# Reading a Three-Helix Minibinder Against a Bacterial Sigma Factor

The target is an RNA polymerase sigma factor from Acidimicrobiales.

Target sequence: MTTDADIDATPASSDEGAFALIVEEHSAAVYRLARSVVRDPALADDVTQDTFIKVWKHLDSFRGESSLRSWILRIAHNTAVSTLRKIRDSATDPAKLPEVSDPIGTTRVVEGRIAADELRDALEELDELTRSIVVLREVEGMSYDDIASTLDVPIPTVKTRLLRARRRLATMLDEWRPDGAMS

Starting binder sequence, 64 residues: MSKKKKKKLVELLKELKNIYLEANKIAEEFGEDDEDKLDEYLDYRDIGEKKEAVKEFFILALDN

Backbone model:
Amino acid sequence: MTTDADIDATPASSDEGAFALIVEEHSAAVYRLARSVVRDPALADDVTQDTFIKVWKHLDSFRGESSLRSWILRIAHNTAVSTLRKIRDSATDPAKLPEVSDPIGTTRVVEGRIAADELRDALEELDELTRSIVVLREVEGMSYDDIASTLDVPIPTVKTRLLRARRRLATMLDEWRPDGAMS
Amino acid sequence: MSKKKKKKLVELLKELKNIYLEANKIAEEFGEDDEDKLDEYLDYRDIGEKKEAVKEFFILALDN
């Protein structure tokens, strides 16, 4: 039921109601794609908000040349990349900042290192475009065509980067040990 | 994070590794150009639950 409602042509009955449904349906995907680009949860929230502001402004321009999801995620990716570039241009690289105020309930206990942290570390070894491809494929289940349309890259680029990313991730995860990071 | 959630995440990590090794093997056998057949083959092999485990694992990594 919900999938068909989101794919229909431009909503005509209630702009605010139709937009609320679009936000409800797509906000998690937008956040996760933004998170794969900017890494910072607060920035990913900002990107998510900016994305839906842009969707609201430009929904009338959507012509159905791609799925609505792909169109929204393209806006999200472009917004996230723009945000990332502005931060890197205006600051000393924040990726080098140590974790200065670690919460008491740290998830970084060596023996219990969270597998999610290991995957996040492995994803950060990939370039931004490759990370986006992996997330769109593995989380959103998008076809190669839809990923290519979303990221504005050729389909062969999607295929090659996904294959290489899966090999890289498998290698990095094969080296992982329960008591902490490997190489 | 609780001990039970840590054990679940370790199992998901093992599933992700195995899924990627299998997917790359299948892509080599069917050719990289046939995405539709690759996806159909993975579903035929009853790997669908493993795809959901991969999705859960990525969601945990991205939402935290």
């Amino acid at each position: 039921m919900t999938t068909d409602a989101d794919i229909d042509a431009t909503p005509a009955s209630s702009d605010e109601g139709a937009f609320a449904l679009i936000v409800e349906e797509h906000s998690a995907a937008v956040y996760r794609l933004a998170r794969s680009v900017v890494r910072d949860p607060a920035l990913a929230d900002d990107v998510t908000q900016d994305t839906f502001i842009k969707v609201w402004k430009h929904l009338d321009s959507f012509r159905g040349e791609s799925s609505l999801r792909s169109w929204i995620l393209r806006i999200a990716h472009n917004t996230a990349v723009s945000t990332l570039r502005k931060i890197r241009d205006s600051a000393t690289d924040p990726a080098k900042l140590p974790e200065v105020s670690d919460p008491i309930g740290t998830t970084r206990v060596v023996e219990g290192r969270i597998a999610a942290d290991e995957l996040r570390d492995a994803l950060e070894e990939l370039d931004e475009l490759t990370r986006s491809i992996v997330v769109l494929r593995e989380v959103e289940g998008m076809s190669y065509d839809d990923i290519a349309s979303t990221l504005d890259v050729p389909i062969p680029t999607v295929k090659t980067r996904l294959l290489r990313a899966r090999r890289r991730l498998a290698t990095m995860l094969d080296e992982w040990r329960p008591d902490g990071a490997m190489s | 994070m609780s001990k039970k959630k840590k054990k679940k995440l370790v199992e998901l990590l093992k599933e992700l590794k195995n899924i990627y090794l299998e997917a790359n093997k299948i892509a080599e056998e069917f050719g990289e150009d046939d995405e539709d057949k690759l996806d159909e083959y993975l579903d035929y092999r009853d790997i669908g639950e493993k795809k959901e485990a991969v999705k859960e694992f990525f969601i945990l990594a991205l939402d935290n």

Every structure and every outcome described here is computed by a structure prediction model; none has been tested in the laboratory.

## Helix 2 and the outer contacts

The first mutant carries E35L, in helix 2 of the binder. Predicted binding is essentially unchanged, so the starting design remains the reference. In the reference, Glu35 packs against the target's Arg137, Ser143 and Tyr144 and forms a salt bridge with Arg137. Leu35 cannot form that bridge and packs on the target's Lys159 instead, while the binder's neighbouring Asp36 gains a salt bridge with the same lysine. One ionic contact is lost and another appears, which may be why the two designs come out level.

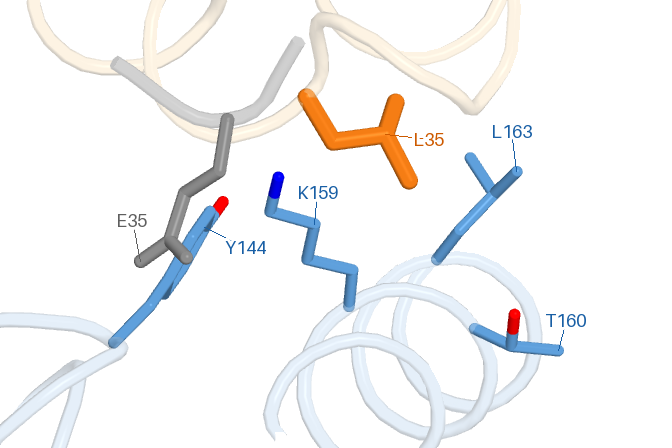
E35L, with the old side chain gray, the new one orange and the target's Tyr144, Lys159, Thr160 and Leu163 blue; the old binder is laid onto the new pose. These views use one predicted model apiece and draw its polar contacts as dashes; the text follows the consensus of the predictions, so the two can differ.

The next mutant joins L9I, in helix 1, to D63E, near the end of helix 3. The pair is predicted to be harmless, and the reference stays as it is. Leu9 packs on the target's Ala115, and Asp63 forms a salt bridge with its Arg32. The model places neither replacement with confidence, so their new contacts cannot be read. Both swaps are conservative, one keeping a nonpolar side chain and the other a negative charge, which fits the small effect. Their separate contributions remain unknown.

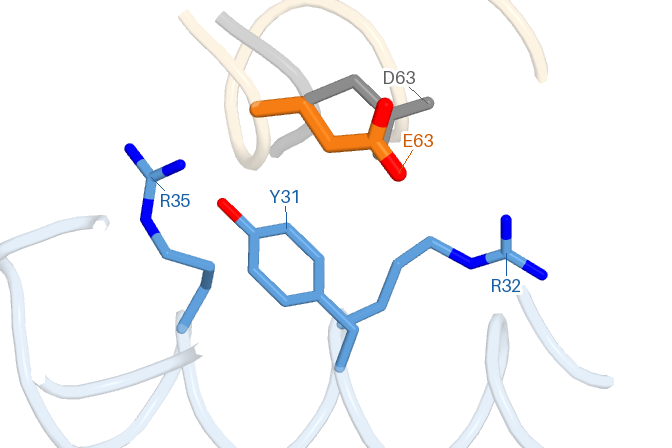
D63E beside the target's Tyr31, Arg32 and Arg35.

## The middle of helix 1

K17L changes a residue in the middle of helix 1. The mutant is a better predicted binder, and it becomes the new reference. Lys17 packs on the target's Asp174 and pairs with it in a salt bridge. Leu17 gives up that bridge but lies against Ala170, Leu173, Asp174 and Arg177. Some contacts elsewhere are lost: the binder's Leu16 leaves Leu173, and its Leu62 leaves Arg32. The likely gain is that a nonpolar side chain suits Ala170 and Leu173 better than a charged one does.

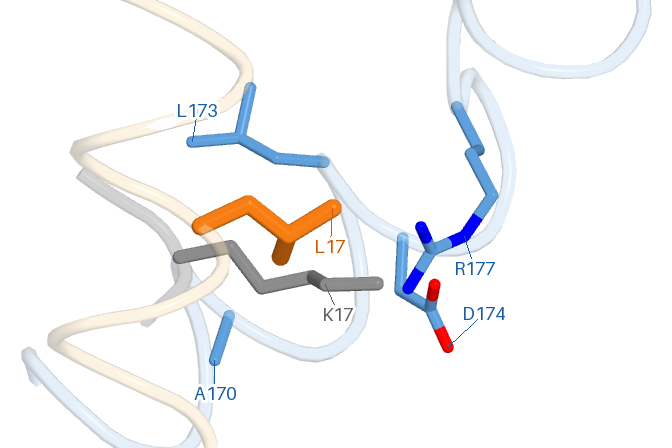
K17L beside the target's Ala170, Leu173, Asp174 and Arg177.

Three residues further along the same helix, Y20T replaces a large aromatic side chain with a small polar one. The modelled interface deteriorates, and the reference keeps its tyrosine. Tyr20 hydrogen-bonds to the target's Glu138 and packs on Arg166, Leu169 and Ala170. Thr20 has no confidently predicted position. Threonine has no aromatic ring and much less surface, so it probably cannot replace the packing that tyrosine provides.

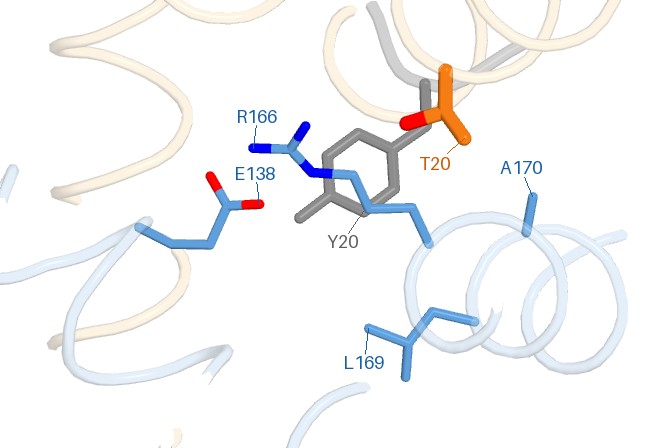
Y20T beside the target's Glu138, Arg166, Leu169 and Ala170.

## Helix 2 and the outward side of helix 1

L42A shortens a nonpolar side chain in helix 2. The mutation is expected to hurt, and Leu42 stays in the reference. There it packs on the target's Tyr144, Lys159 and Leu162. The model is not sure where Ala42 sits, and none of those contacts can be confirmed for it. Alanine offers far less nonpolar surface, a plausible reason for the loss.

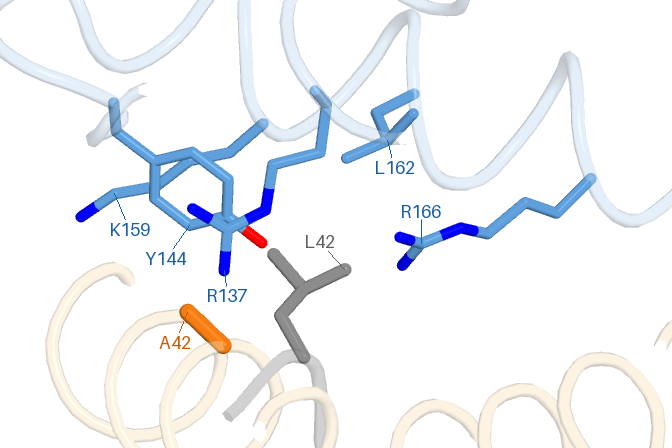
L42A beside the target's Arg137, Tyr144, Lys159, Leu162 and Arg166.

Another mutant combines N18D and A23G, both in helix 1. Predicted binding is greatly improved, and both mutations are carried into the reference. Neither position holds a steady contact with the target, before or after. The binder does settle into a somewhat different pose. Leu17 gains packing on the target's Arg166 and Leu169 but leaves Leu173; Leu21 gains Arg167; Tyr20 gives up Leu169 and Ala170. This exchange of contacts does not explain so large an improvement, and nothing here shows whether one mutation is responsible or both are needed.

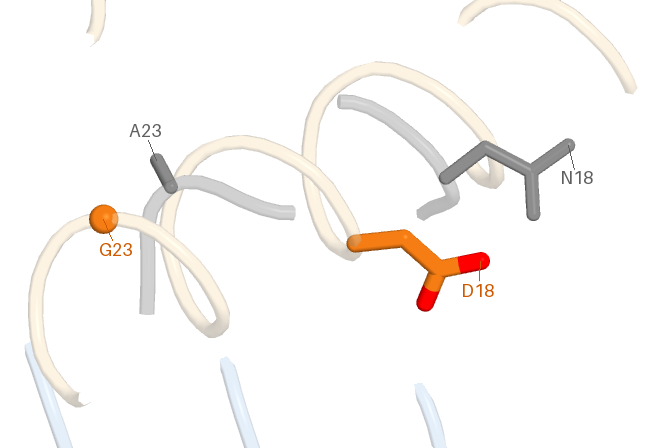
N18D and A23G, with the old binder laid onto the new pose; no target residue is close enough to be drawn.

## The end of helix 3

L38M, in helix 2, is paired with D63P, near the end of helix 3. Together they make a poorer predicted binder, and neither is kept. Leu38 only grazes the target's Tyr144, and Met38 makes no lasting contact. Asp63 lies lightly against Tyr31, Arg32 and Arg35, whereas Pro63 packs on Arg35. Around it, Leu62 gains packing on Arg32 but loses its backbone hydrogen bond to Arg35, the backbone of Asn64 gains one to Tyr31, and Leu60 leaves Ala116. Removing a negative charge from beside two arginines may contribute, but the pair cannot be separated.

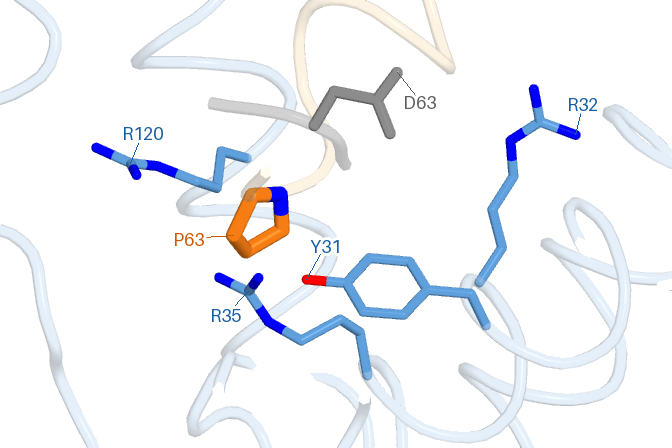
D63P beside the target's Tyr31, Arg32, Arg35 and Arg120.

L60V trims one carbon from a nonpolar side chain in helix 3. Predicted binding is reduced, so Leu60 remains. In the reference it packs on the target's Ala116; Val60 makes only marginal contact there. The shorter side chain probably fills the space beside that alanine less well.

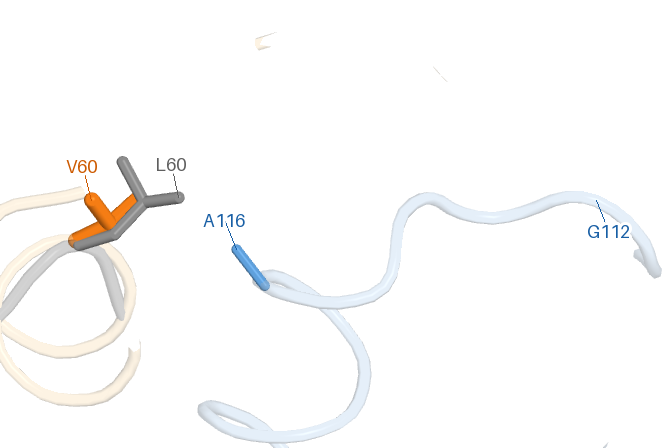
L60V beside the target's Gly112 and Ala116.

L62Y, two residues on, puts a bulky aromatic side chain where a leucine was. The mutation is predicted to be strongly harmful, and the reference does not change. Leu62 packs on the target's Val135, and its backbone hydrogen-bonds to Arg35. Tyr62 keeps that hydrogen bond and touches more of the target: Arg35, Ser36, Leu123 and Val135. The contacts therefore do not explain the loss. The extra bulk may fit poorly, but that is only a guess.

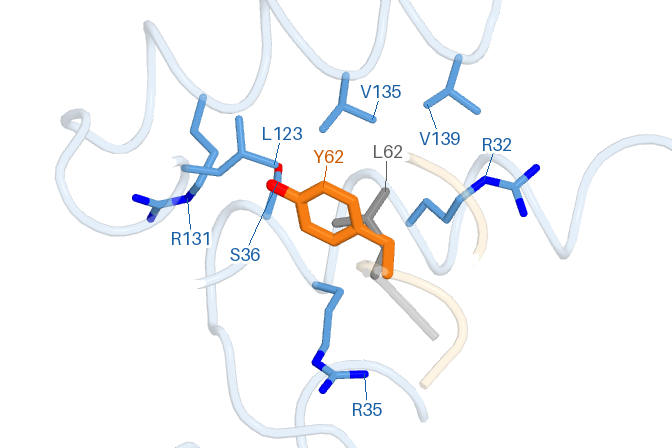
L62Y beside the target's Arg32, Arg35, Ser36, Leu123, Arg131, Val135 and Val139.

## Helix 1, from its first turns to Tyr20

K6Q exchanges a charged side chain for a neutral one early in helix 1. The modelled interface improves, and Gln6 joins the reference. Lys6 has no steady partner on the target. Gln6 packs on Ile114 and Ala115, and its side chain hydrogen-bonds to the backbone of Ala115. An uncharged amide can both pack and hydrogen-bond here, and these new contacts are the likely source of the gain.

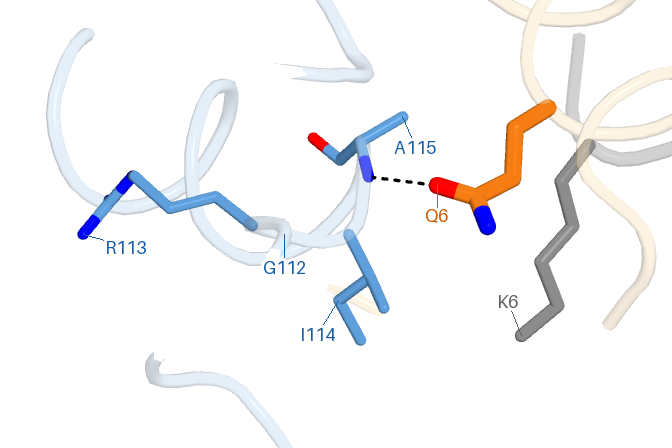
K6Q beside the target's Gly112, Arg113, Ile114 and Ala115.

Y20R gives position 20 a long, positively charged side chain. This mutant is a far poorer predicted binder, and Tyr20 is retained. In the current reference, Tyr20 packs on the target's Arg166. Arg20 still does so and adds a salt bridge with Glu138, while the binder's Asp39 gains one with Arg137. Yet Arg20 also sets its positive charge close to that of Arg166. Repulsion between them, together with the loss of the aromatic ring, may outweigh the new ionic pairs.

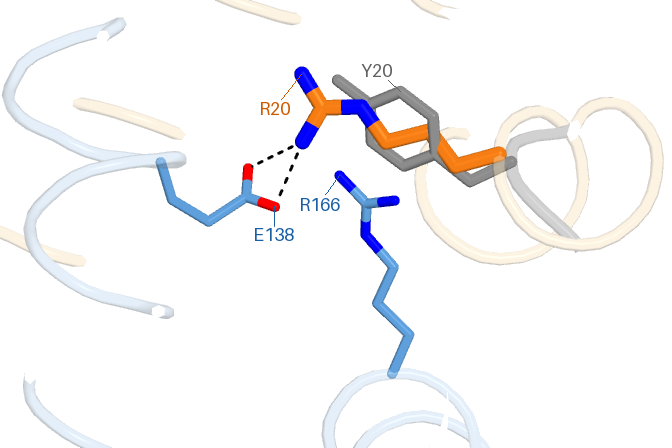
Y20R beside the target's Glu138 and Arg166.

Y20T returns in a mutant that also carries D43A, in helix 2. Predicted binding is greatly reduced, and the reference stands. Thr20 packs on the target's Ala170 rather than Arg166, while position 43 has no steady contact with either residue. The pose shifts as well: Gln6 loses its packing on Ile114 and Ala115 and its hydrogen bond to Ala115, touching Gly112 instead, while Leu9 gains Ala115 and Leu13 gains Trp176. Losing the ring at position 20 is a reasonable suspect, given the earlier Y20T result, but this mutant alone cannot clear D43A.

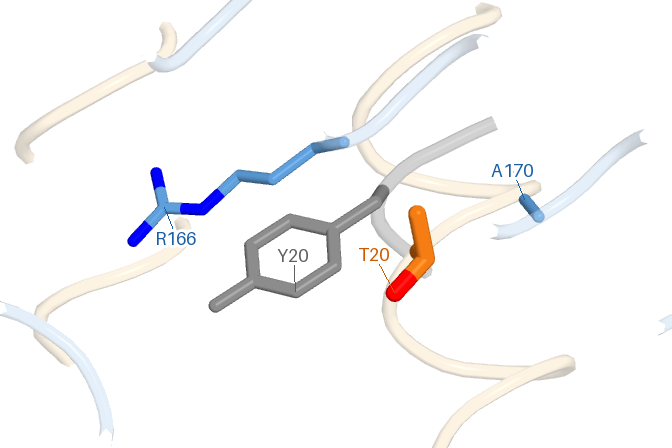
Y20T beside the target's Arg166 and Ala170, with the old binder laid onto the new pose.

## Helix 2, helix 3 and Tyr20 again

D39E lengthens an acidic side chain in helix 2 by one carbon. It is predicted to be harmless, with no real change in either direction, and the reference keeps Asp39. Neither residue has a steady contact with the target. The one recorded difference is elsewhere: the binder's Glu35 loses its salt bridge with Lys159. Since the charge at position 39 is the same, a small effect is unsurprising.

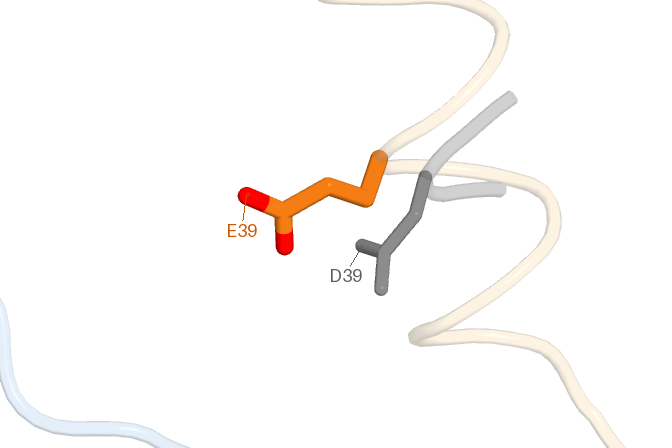
D39E, with no target residue close enough to be drawn.

L62E places a negative charge at the position where tyrosine was tried. The modelled interface deteriorates badly, and Leu62 stays. In the reference, Leu62 packs on the target's Arg32 and Val135, and its backbone hydrogen-bonds to Arg35. Glu62 retains only the hydrogen bond. A charged side chain is a poor match for nonpolar Val135, which probably matters more than any attraction to the nearby arginines.

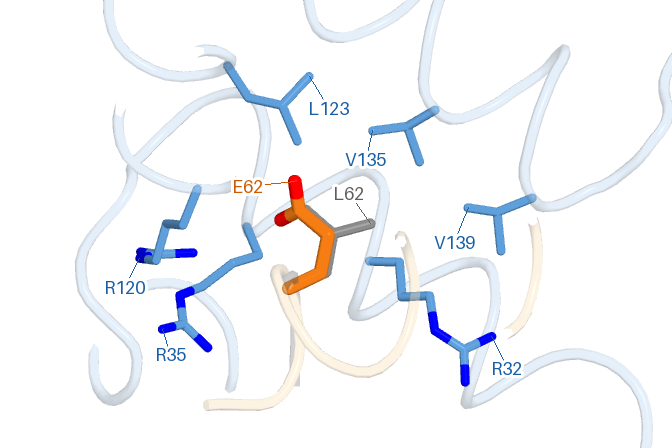
L62E beside the target's Arg32, Arg35, Arg120, Leu123, Val135 and Val139.

Y20T is also modelled alone on the current reference. It is expected to hurt severely, and tyrosine is kept. Thr20 still packs on the target's Arg166, and contacts even appear elsewhere: Leu13 on Leu119, Ala61 on Ala116, and a salt bridge from Asp39 to Arg137. The contact list thus does not account for the loss, though the missing aromatic ring is a likely cause. The result does show that Y20T is enough for a large predicted loss without D43A, whose own effect remains unknown.

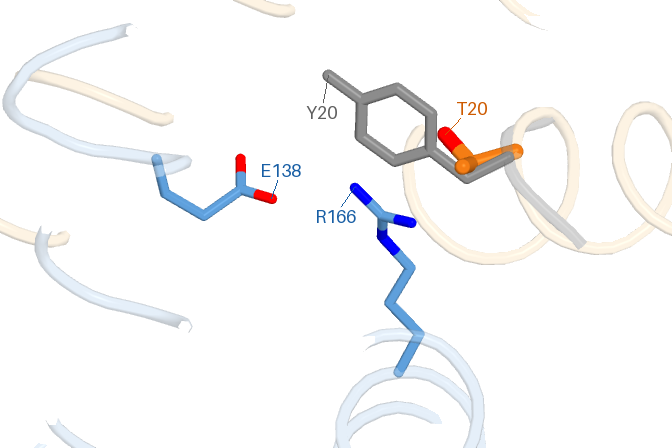
Y20T beside the target's Glu138 and Arg166.

I59K introduces a positive charge into helix 3. Predicted binding is much reduced, and Ile59 remains in the reference. Ile59 packs on the target's Arg32 and Val139. Lys59 touches both as well, but it brings its charge close to that of Arg32; the pose shifts, and Gln6 loses Ile114. Repulsion between like charges is the simplest explanation.

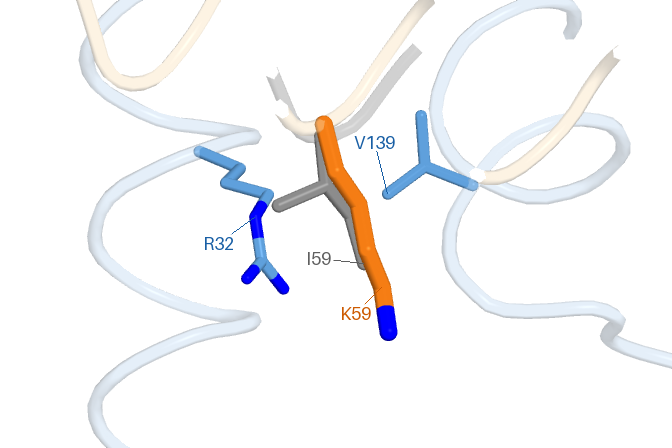
I59K beside the target's Arg32 and Val139.

The best design overall is therefore the one carrying K6Q, K17L, N18D and A23G, a far better predicted binder than the starting design.

Final binder sequence: MSKKKQKKLVELLKELLDIYLEGNKIAEEFGEDDEDKLDEYLDYRDIGEKKEAVKEFFILALDN

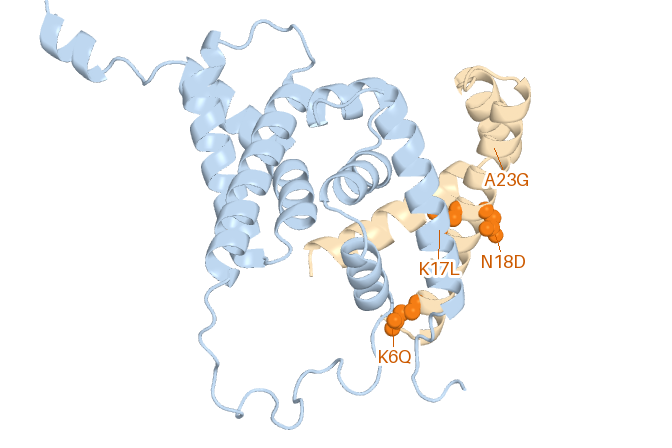
The whole final complex, with the target pale blue, the binder pale orange and the side chains that differ from the start shown as orange spheres.

## What this target wants from a binder

The predictions favor a binder that lays nonpolar and aromatic side chains over the target's helices and keeps added positive charge away from its arginines. Position 20 calls for tyrosine: threonine and arginine are both predicted to hurt, even where contact with Arg166 survives. Position 17 favors leucine over lysine, close to Leu169 and Ala170. Position 6 favors glutamine, which can pack on Ile114 and Ala115 and hydrogen-bond to the backbone.

In helix 3, position 62 needs leucine's moderate nonpolar bulk. Tyrosine and glutamate both fail in the model while keeping the backbone hydrogen bond to Arg35, so that bond is not sufficient. Position 59 favors isoleucine over lysine beside Arg32, and position 60 favors leucine over the shorter valine. In helix 2, leucine at position 42 is preferred to alanine. Phe57 and Phe58 cover much of the nonpolar surface around Leu119, Leu123 and Val139, but no replacement was modelled, so their importance is only inferred.

Other positions look more forgiving. E35L and D39E change little, as do L9I and D63E together. D63P is best avoided, with the caution that it was modelled only alongside L38M. N18D and A23G are best kept as a pair, since their large predicted benefit is neither divided between them nor explained by contacts.